# Shaping a minibinder for a nucleotidyl transferase domain

The binder covers a patch of helices, strands and loops on a polymerase nucleotidyl transferase domain-containing protein from Pseudomonadota. This surface mixes nonpolar, polar and charged side chains, and the 73-residue binder meets it mainly with its first and third helices.

Target sequence: MNADDQPALSKSTLLRQLGVSERDIEDVCSQYGIKRLTVFGSAARGEMRPDSDVDLMIEYSMNVQPSLGDLAEARDAFMRLFGGRDVDLTTPSILRNPYRRKAIEREKRELYAA

Starting binder: QSEEEERRRKRRLRRLGATLRRLLRKQNFEPEAEQLLELAEPASAEDAEEILKEMEEIFQEMLEADRERFRQQ

Modelled complex:
């Protein structure tokens, strides 16, 4: 049954895989007004290759109004944090697609919550 | 001066356009991203600024939709 049971990596294993500490994640999220950061995709499944992107879903605090420029800067900050890997930032709107929602809900792991 | 500002605005347009396109494609909003970016060949700095404002509005509408869903839950 392990083939159908795809448990996502533990948070500590994920952080180690990404080469970052909890504090590193907290600092970036705090800087950009992000209240919740979730990883999904190959990183969450433990299937990262050297050229894999990191898929992140971000939720902004209700009391901030980020610009598109702020999003671009946040992406750059996460790229630097993850050693230069490409990062795909998404918002909860990605869950409107039922096929993406099913896959993400199964594999996602929260890296940060304010 | 004027040419450097034009270059800076075009660079910003490309960077923010790529950011928005990446977001929309990942979330299956590709038709909107393709339409916006295909038409983003600005003839002037003023046209570039108008396109940037439109991109910002798209992003803000997405954030508001996300927050509205959160408020209802």
């Amino acid at each position: 049954m392990n083939a159908d049971d795809q448990p996502a990596l533990s948070k500590s294993t994920l952080l180690r895989q990404l080469g970052v500490s909890e504090r590193d994640i907290e600092d970036v999220c705090s800087q950009y007004g992000i209240k919740r950061l979730t990883v999904f995709g190959s990183a969450a499944r433990g299937e990262m290759r050297p050229d894999s992107d990191v898929d992140l879903m971000i939720e902004y605090s209700m009391n901030v109004q980020p610009s598109l420029g702020d999003l671009a800067e946040a992406r750059d900050a996460f790229m630097r944090l993850f050693g230069g890997r490409d990062v795909d930032l998404t918002t909860p709107s990605i869950l409107r697609n039922p096929y993406r929602r099913k896959a993400i809900e199964r594999e996602k792991r929260e890296l940060y919550a304010a | 001066q004027s040419e450097e500002e034009e270059r800076r605005r075009k660079r910003r347009l490309r960077r923010l356009g790529a950011t928005l396109r990446r977001l929309l494609r990942k979330q299956n909003f590709e038709p909107e991203a393709e339409q916006l970016l295909e038409l983003a060949e600005p003839a002037s700095a003023e046209d570039a600024e108008e396109i940037l404002k439109e991109m910002e509005e798209i992003f803000q509408e997405m954030l508001e939709a996300d927050r509205e869903r959160f408020r209802q839950q």

Every structure here, and every gain, loss or tie, is computed rather than measured. Each variant is compared with the parent sequence, the best design up to that point. Substitutions are always in the binder.

## Arg22Glu and Asn28His

Binder Arg22, in helix 1, salt-bridges to target Asp88 and lies against the like-charged Arg75, while loop residue Asn28 grazes target Asn97. What happens with glutamate and histidine in their places?

Prediction: The variant ranks lower. His28 hydrogen-bonds to target Asn97 and Arg100, but Glu22 has no stable partner, and binder Lys26 loses its bridge to target Asp55. Reversing a charge beside aspartates probably costs more than histidine adds.

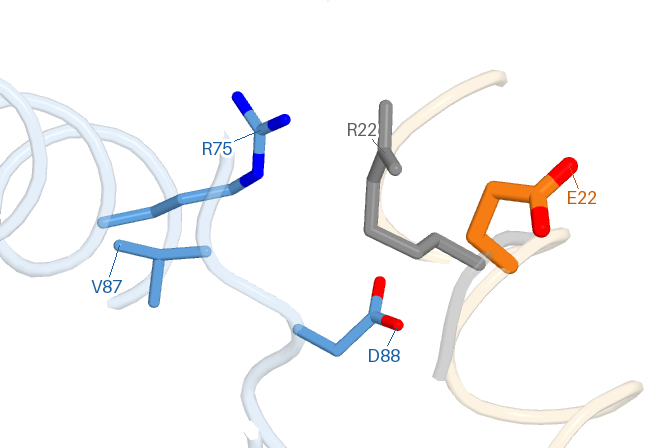
Arg22Glu near target Arg75 and Asp88, with the old side chain gray, the new one orange and target residues blue. Throughout, dashed lines are the polar contacts of just the one model drawn; the description keeps to bonds found in a majority of the models.

## Thr19Ile and Asn28Gly

In helix 1, binder Thr19 rests on target Leu71 and Ala72; Asn28 only brushes target Asn97. How do isoleucine and glycine compare?

Prediction: The pair is computed to be favorable and becomes the parent sequence. Ile19 lies against target Ala72 and Arg75, Gly28 makes no lasting contact, and binder Arg22 gains a bridge to target Asp53. Added nonpolar surface or a more flexible loop could be responsible.

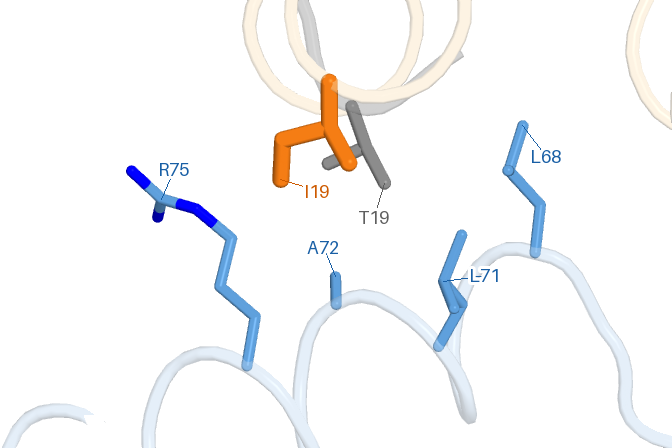
Thr19Ile with target Leu68, Leu71, Ala72 and Arg75.

## Leu23Asn, Glu56Ser and Gln60Arg

Binder Leu23, in helix 1, covers target Thr90. In helix 3, Glu56 touches target Ser67 and Leu68, and Glu56 and Gln60 hydrogen-bond to the target backbone at Leu68 and Pro66, respectively. What if all three change?

Prediction: Predicted affinity decreases sharply. Asn23 finds the backbone of target Leu89, but Ser56 hardly reaches Leu68 and Arg60 has no steady partner. Lost packing and backbone hydrogen bonds may both contribute.

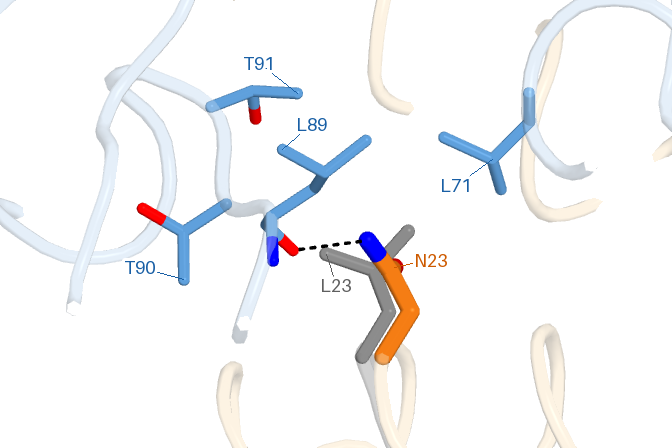
Leu23Asn with target Leu71, Leu89, Thr90 and Thr91.

## Arg22Lys and Leu63Met

Binder Arg22 now pairs with target Asp53, Asp86 and Asp88, and Leu63, in helix 3, sits on target Pro66. What do two conservative substitutions do?

Prediction: The ranking is essentially unchanged, so the parent sequence stays. Lys22 keeps the bridges to target Asp53 and Asp88, and Met63 touches target Tyr60 and Pro66. Preserving charge and nonpolar character seems sufficient.

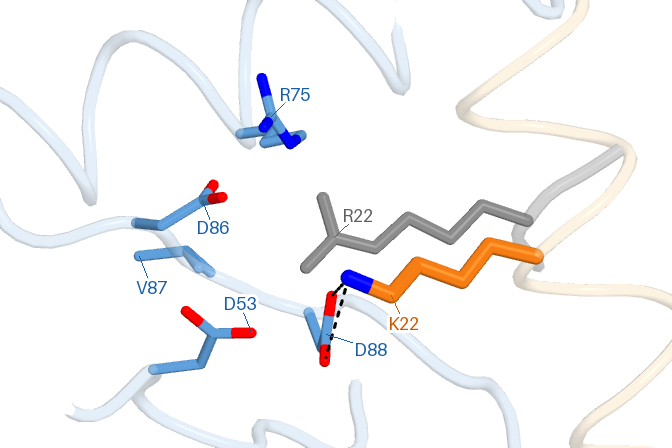
Arg22Lys with target Asp53, Arg75, Asp86 and Asp88.

## Leu16Val, Phe59Arg and Asp66Asn

Binder Leu16, in helix 1, contacts target Leu68. In helix 3, Phe59 lies across target Ser67, Leu68 and Leu71, and Asp66 hydrogen-bonds to target Thr91 and Ser93. How does this trio fare?

Prediction: It ranks far lower, and no reliable bound arrangement emerges. Placing a charge against the target's leucines is a plausible cause, though the other substitutions may share the blame.

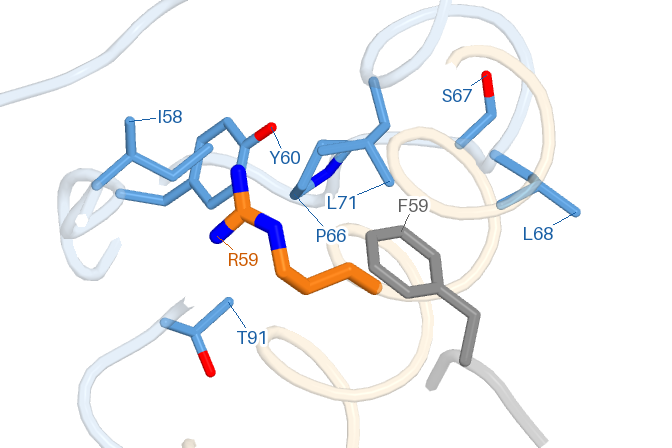
Phe59Arg, overlaid on the parent's pose, with target Ser67, Leu68 and Leu71.

## Leu20Arg and Glu56Asp

Binder Leu20, in helix 1, and Glu56 both lean on target Leu68, and Glu56 also bonds to its backbone. What follows from a new charge and a shorter acid?

Prediction: The pair is expected to reduce affinity greatly. Arg20 still touches target Leu68 and Asp56 keeps the hydrogen bond, but binder positions 55 and 56 stop packing against that leucine. Its nonpolar surroundings are probably disrupted.

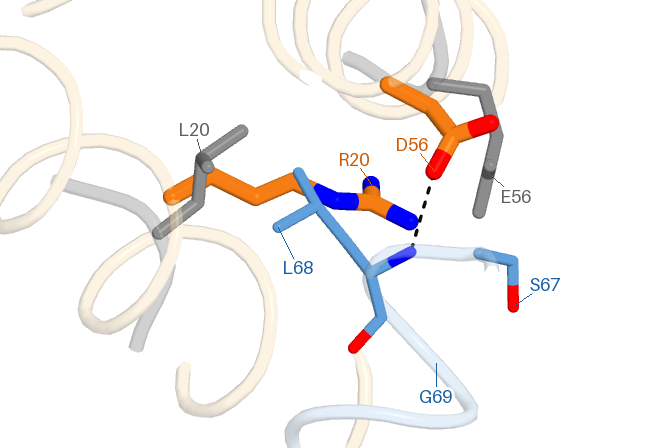
Glu56Asp and Leu20Arg with target Ser67, Leu68 and Gly69.

## Gln27Glu and Asp66Ile

Binder Gln27, in helix 1, hydrogen-bonds to target Thr91 and contacts Thr90 and Ile94. Binder Asp66 bonds to target Thr91 and Ser93. What if one gains a charge and the other loses it?

Prediction: The combination is computed to be unfavorable. Glu27 bonds to target Thr91 and Ser93 but leaves Thr90 and Ile94, while Ile66 merely rests on Ser93. Isoleucine's side chain cannot hydrogen-bond, which may explain part of the decline.

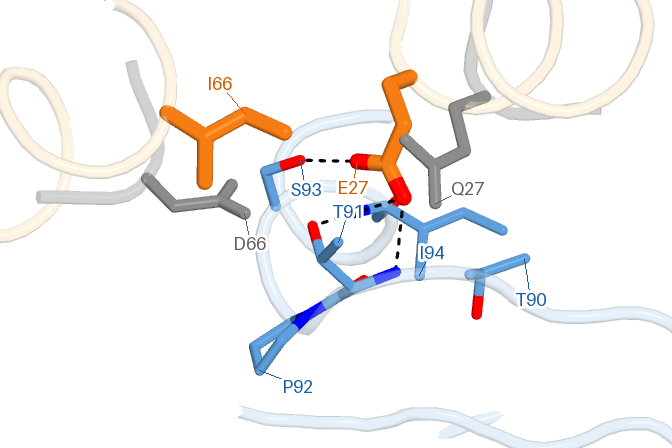
Gln27Glu and Asp66Ile with target Thr90, Thr91, Ser93 and Ile94.

## Leu16Thr and Leu63Trp

Binder Leu16 meets target Leu68, and binder Leu63 meets target Pro66. What comes of shrinking one and enlarging the other?

Prediction: This variant ranks much lower. Thr16 stays on target Leu68 and Trp63 spreads over target Tyr60, Pro66 and Thr91, while binder Gln27 slips off target Thr90. The bulky ring may displace its neighbors, but the contacts give no clear explanation.

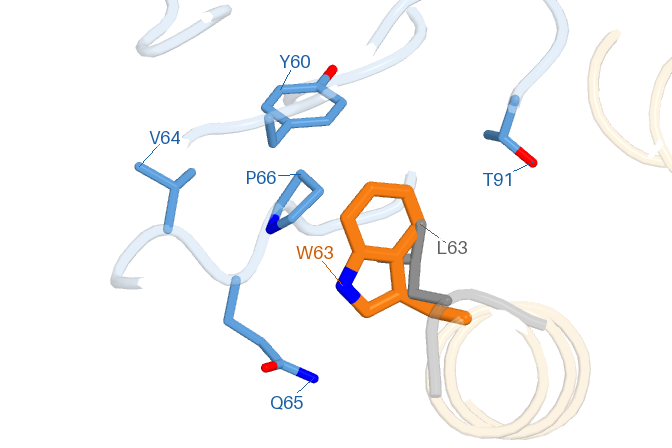
Leu63Trp with target Tyr60, Pro66 and Thr91.

## Leu23Asp and Arg69Gln

Binder Leu23 sits against target Thr90, and Arg69, in helix 3, lies along target Arg96. How do aspartate and glutamine perform?

Prediction: A large decrease in predicted affinity follows. Asp23 only skims target Thr90 and its neighbors, and Gln69 scarcely reaches Arg96. An acid at 23 likely pays for shedding water without gaining a partner.

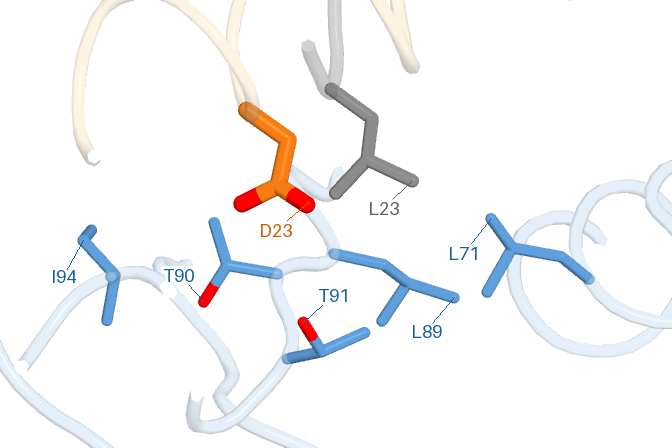
Leu23Asp with target Leu89, Thr90, Thr91 and Ile94.

## Lys26Asp and Phe59Leu

In helix 1, binder Lys26 bridges to target Asp55 and Asp88 and touches Phe40, Thr90 and Ile94. Binder Phe59 covers target Ser67, Leu68 and Leu71. What do a charge reversal and a smaller nonpolar group bring?

Prediction: Together they are computed to be strongly unfavorable. Asp26 pairs with target Arg100 instead of the aspartates, while Leu59 keeps phenylalanine's partners. The charge reversal is therefore the likelier cause.

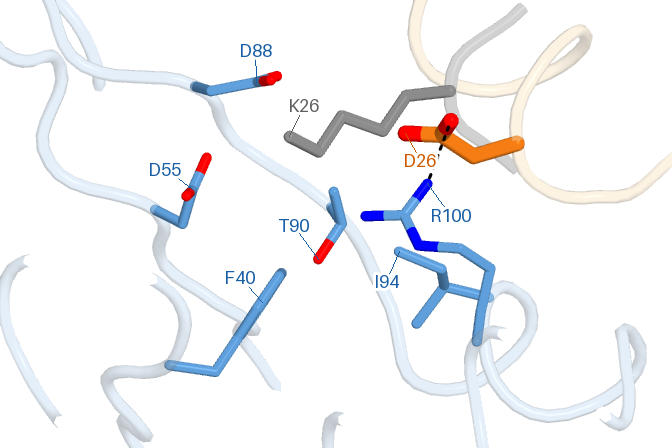
Lys26Asp with target Asp55, Asp88, Ile94 and Arg100.

## Leu16Asn and Arg67Phe

Binder Leu16 touches target Leu68. Binder Arg67, in helix 3, rests on target Met62 and hydrogen-bonds to target Val64 and Gln65. What if polar and nonpolar character trade places?

Prediction: Predicted affinity holds roughly level, and the parent sequence is retained. Asn16 remains against target Leu68, and Phe67 lies on target Ser61 and Met62. Neither original side chain appears essential, although opposing effects could cancel.

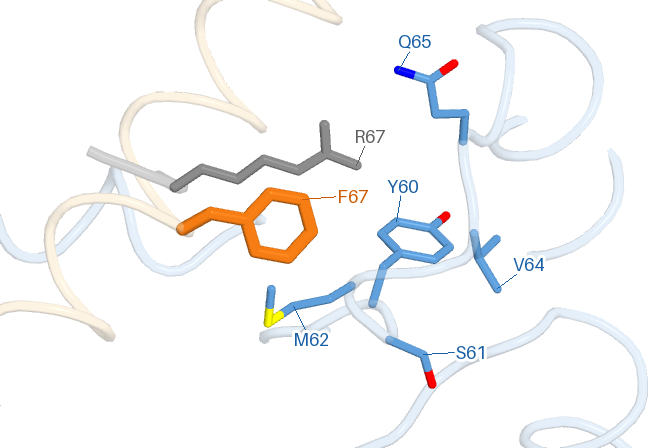
Arg67Phe with target Ser61, Met62, Val64 and Gln65.

## Leu16Phe, Ile19Trp and Asp66Glu

Binder Leu16 contacts target Leu68, Ile19 contacts target Ala72 and Arg75, and Asp66 bonds to target Thr91 and Ser93. What happens when all three grow?

Prediction: The variant falls far lower in rank. Phe16 shifts to target Ala72, Trp19 meets Leu71 and Arg75, and Glu66 keeps the hydrogen bonds. Binder Arg15 and Arg22 lose their bridges to target Asp76 and Asp53, respectively, suggesting that the rings push helix 1 out of place.

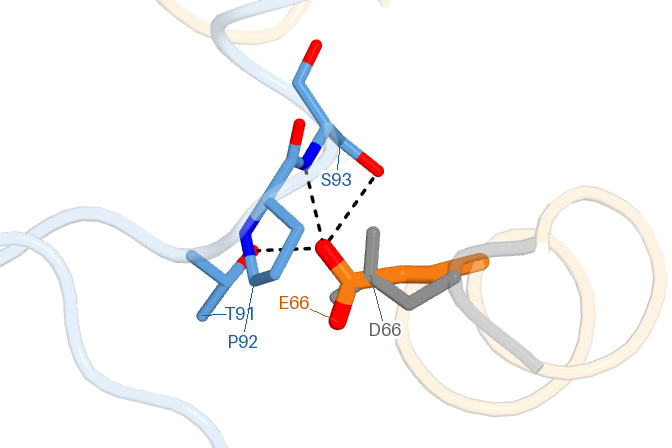
Asp66Glu with target Thr91, Pro92 and Ser93.

## Lys26Arg, Arg69Phe and Phe70Ala

Binder Lys26 pairs with target Asp55 and Asp88. In helix 3, Arg69 touches target Arg96 and Phe70 touches target Pro92. How does this set compare?

Prediction: It is expected to enhance affinity and becomes the parent sequence. Arg26 keeps those salt bridges and has a backbone hydrogen bond with target Arg100. Phe69 covers target Pro92, Leu95 and Arg96, while Ala70 has no steady contact. The ring may suit this patch better than a charge beside Arg96, but no substitution can be credited alone.

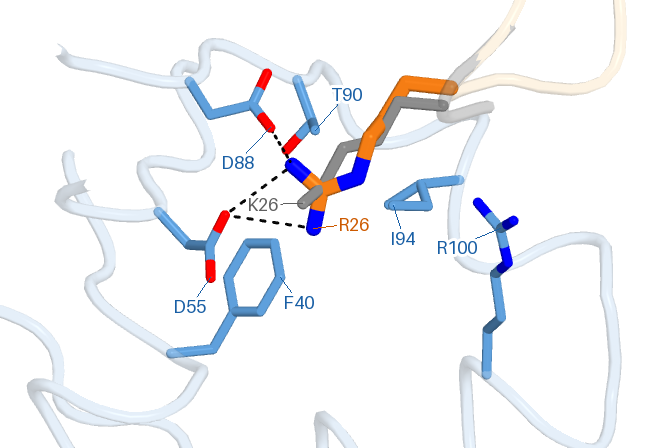
Lys26Arg with target Asp55, Asp88, Thr90 and Arg100.

## Arg15Ile and Phe59Pro

Binder Arg15, in helix 1, bridges to target Asp76, and Phe59 spans target Pro66, Ser67, Leu68 and Leu71. What do isoleucine and proline do here?

Prediction: Predicted affinity decreases steeply, and the binder's placement becomes uncertain. Proline removes the ring and probably distorts helix 3, while isoleucine cannot form the salt bridge.

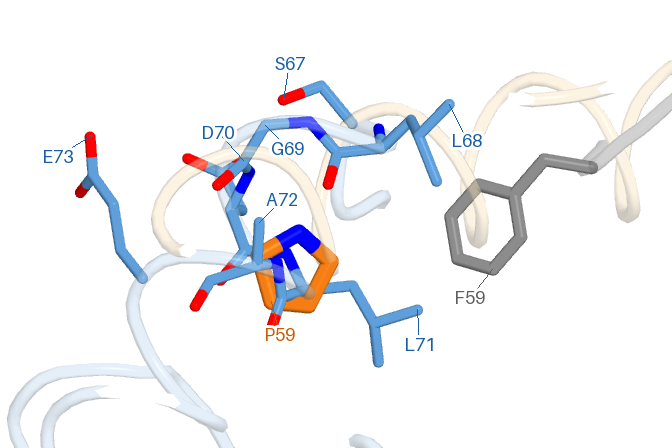
Phe59Pro, overlaid on the parent's pose, with target Ser67, Leu68 and Leu71.

## Leu20Phe and Leu63Met

Binder Leu20 rests on target Leu68, and binder Leu63 on target Pro66. Does the choice of nonpolar side chain matter?

Prediction: The effect is computed to be about neutral, leaving the parent sequence in place. Phe20 still meets target Leu68, and Met63 moves to target Tyr60. Both sites seem to allow some variation in nonpolar shape.

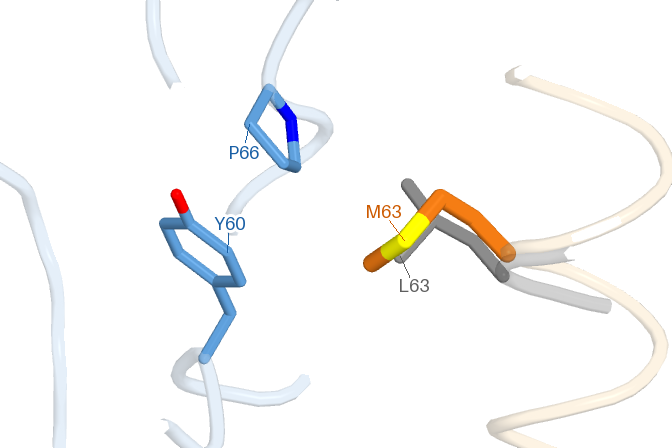
Leu63Met with target Tyr60 and Pro66.

## Leu23Glu, Arg26Leu and Asp66Glu

Binder Leu23 covers target Thr90, Arg26 bridges to target Asp55 and Asp88, and Asp66 bonds to target Thr91 and Ser93. What results from these three substitutions?

Prediction: They are expected to reduce affinity substantially. Glu23 makes only glancing contacts, Leu26 retains just target Thr90, and Glu66 still hydrogen-bonds to Thr91 and Ser93. The lost bridges and packing in helix 1 are the likeliest causes.

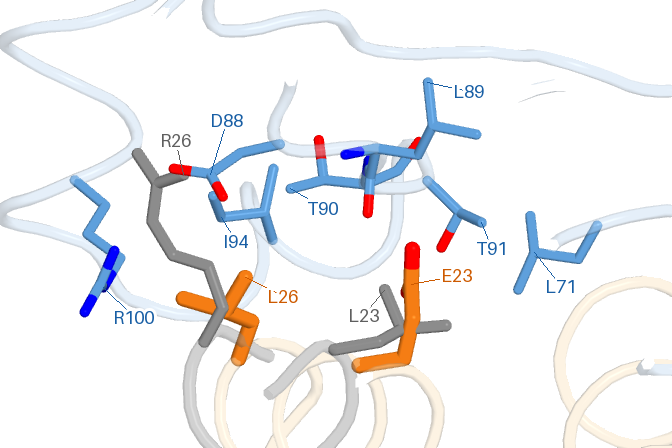
Arg26Leu and Leu23Glu with target Asp88, Thr90 and Arg100.

## Arg22Tyr, Glu56Ile and Gln60Trp

Binder Arg22 pairs with target Asp53 and Asp88, while Glu56 and Gln60 bond to the target backbone at Leu68 and Pro66. How do more hydrophobic side chains fare?

Prediction: The variant ranks far lower and yields no trustworthy complex. Removing charge and hydrogen-bonding groups from both helices probably leaves too little to position them.

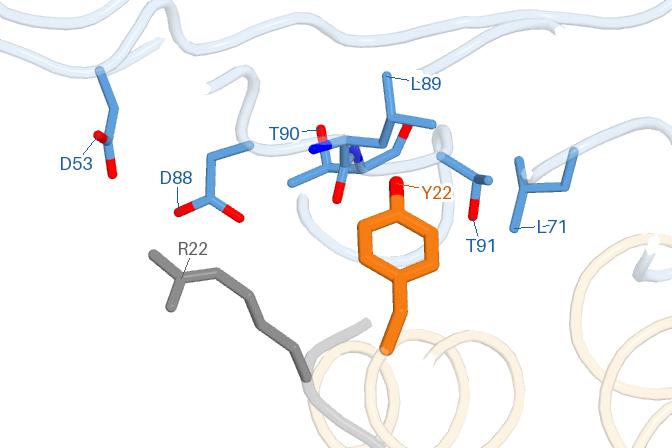
Arg22Tyr, overlaid on the parent's pose, with target Asp53, Asp88 and Thr90.

## Arg22Pro, Arg26Glu and Phe69Met

Binder Arg22 and Arg26 engage target Asp53, Asp55 and Asp88, and Phe69 covers target Pro92, Leu95 and Arg96. What do proline, glutamate and methionine offer?

Prediction: The set is computed to be highly unfavorable. Pro22 has no stable contact, Glu26 turns to target Arg100, and Met69 keeps only Arg96. Abandoning the aspartates likely hurts, and proline may also bend helix 1.

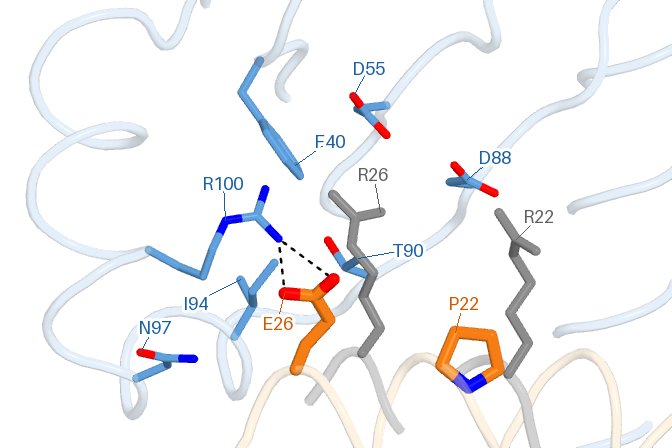
Arg26Glu and Arg22Pro with target Asp55, Asp88 and Arg100.

## The resulting design

The best design carries Thr19Ile, Lys26Arg, Asn28Gly, Arg69Phe and Phe70Ala. It ranks far higher than the start, and its interface is predicted with confidence.

Final binder: QSEEEERRRKRRLRRLGAILRRLLRRQGFEPEAEQLLELAEPASAEDAEEILKEMEEIFQEMLEADREFARQQ

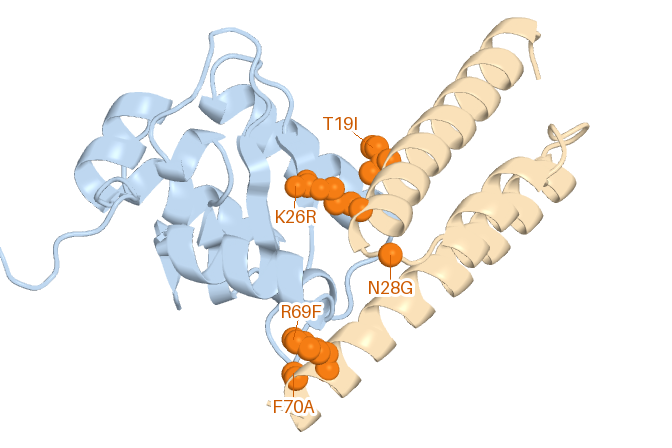
The final complex, with the target pale blue, the binder pale orange and side chains that differ from the start as orange spheres.

## What this target wants

Every variant combines substitutions, so position-by-position preferences are inferences. The predictions favor positive side chains, arginine or lysine, at binder positions 22 and 26, facing target Asp53, Asp55 and Asp88.

They also favor nonpolar packing: binder Phe59 and leucine or phenylalanine at 20 against target Leu68, Ile19 against target Ala72, Leu23 on target Thr90, and Phe69 over target Pro92 and Leu95. Binder position 63 accepts leucine or methionine; the evidence at 16 is mixed.

Hydrogen bonds complete the modelled interface: binder Glu56 and Gln60 reach the target backbone, while Gln27 and Asp66 engage target Thr91, with Asp66 also holding Ser93.

The predictions argue against removing or reversing the binder's charges at 22 and 26, polar groups at 23, arginine at 20 or 59, tryptophan at 19 or 63, and proline within the contacting helices.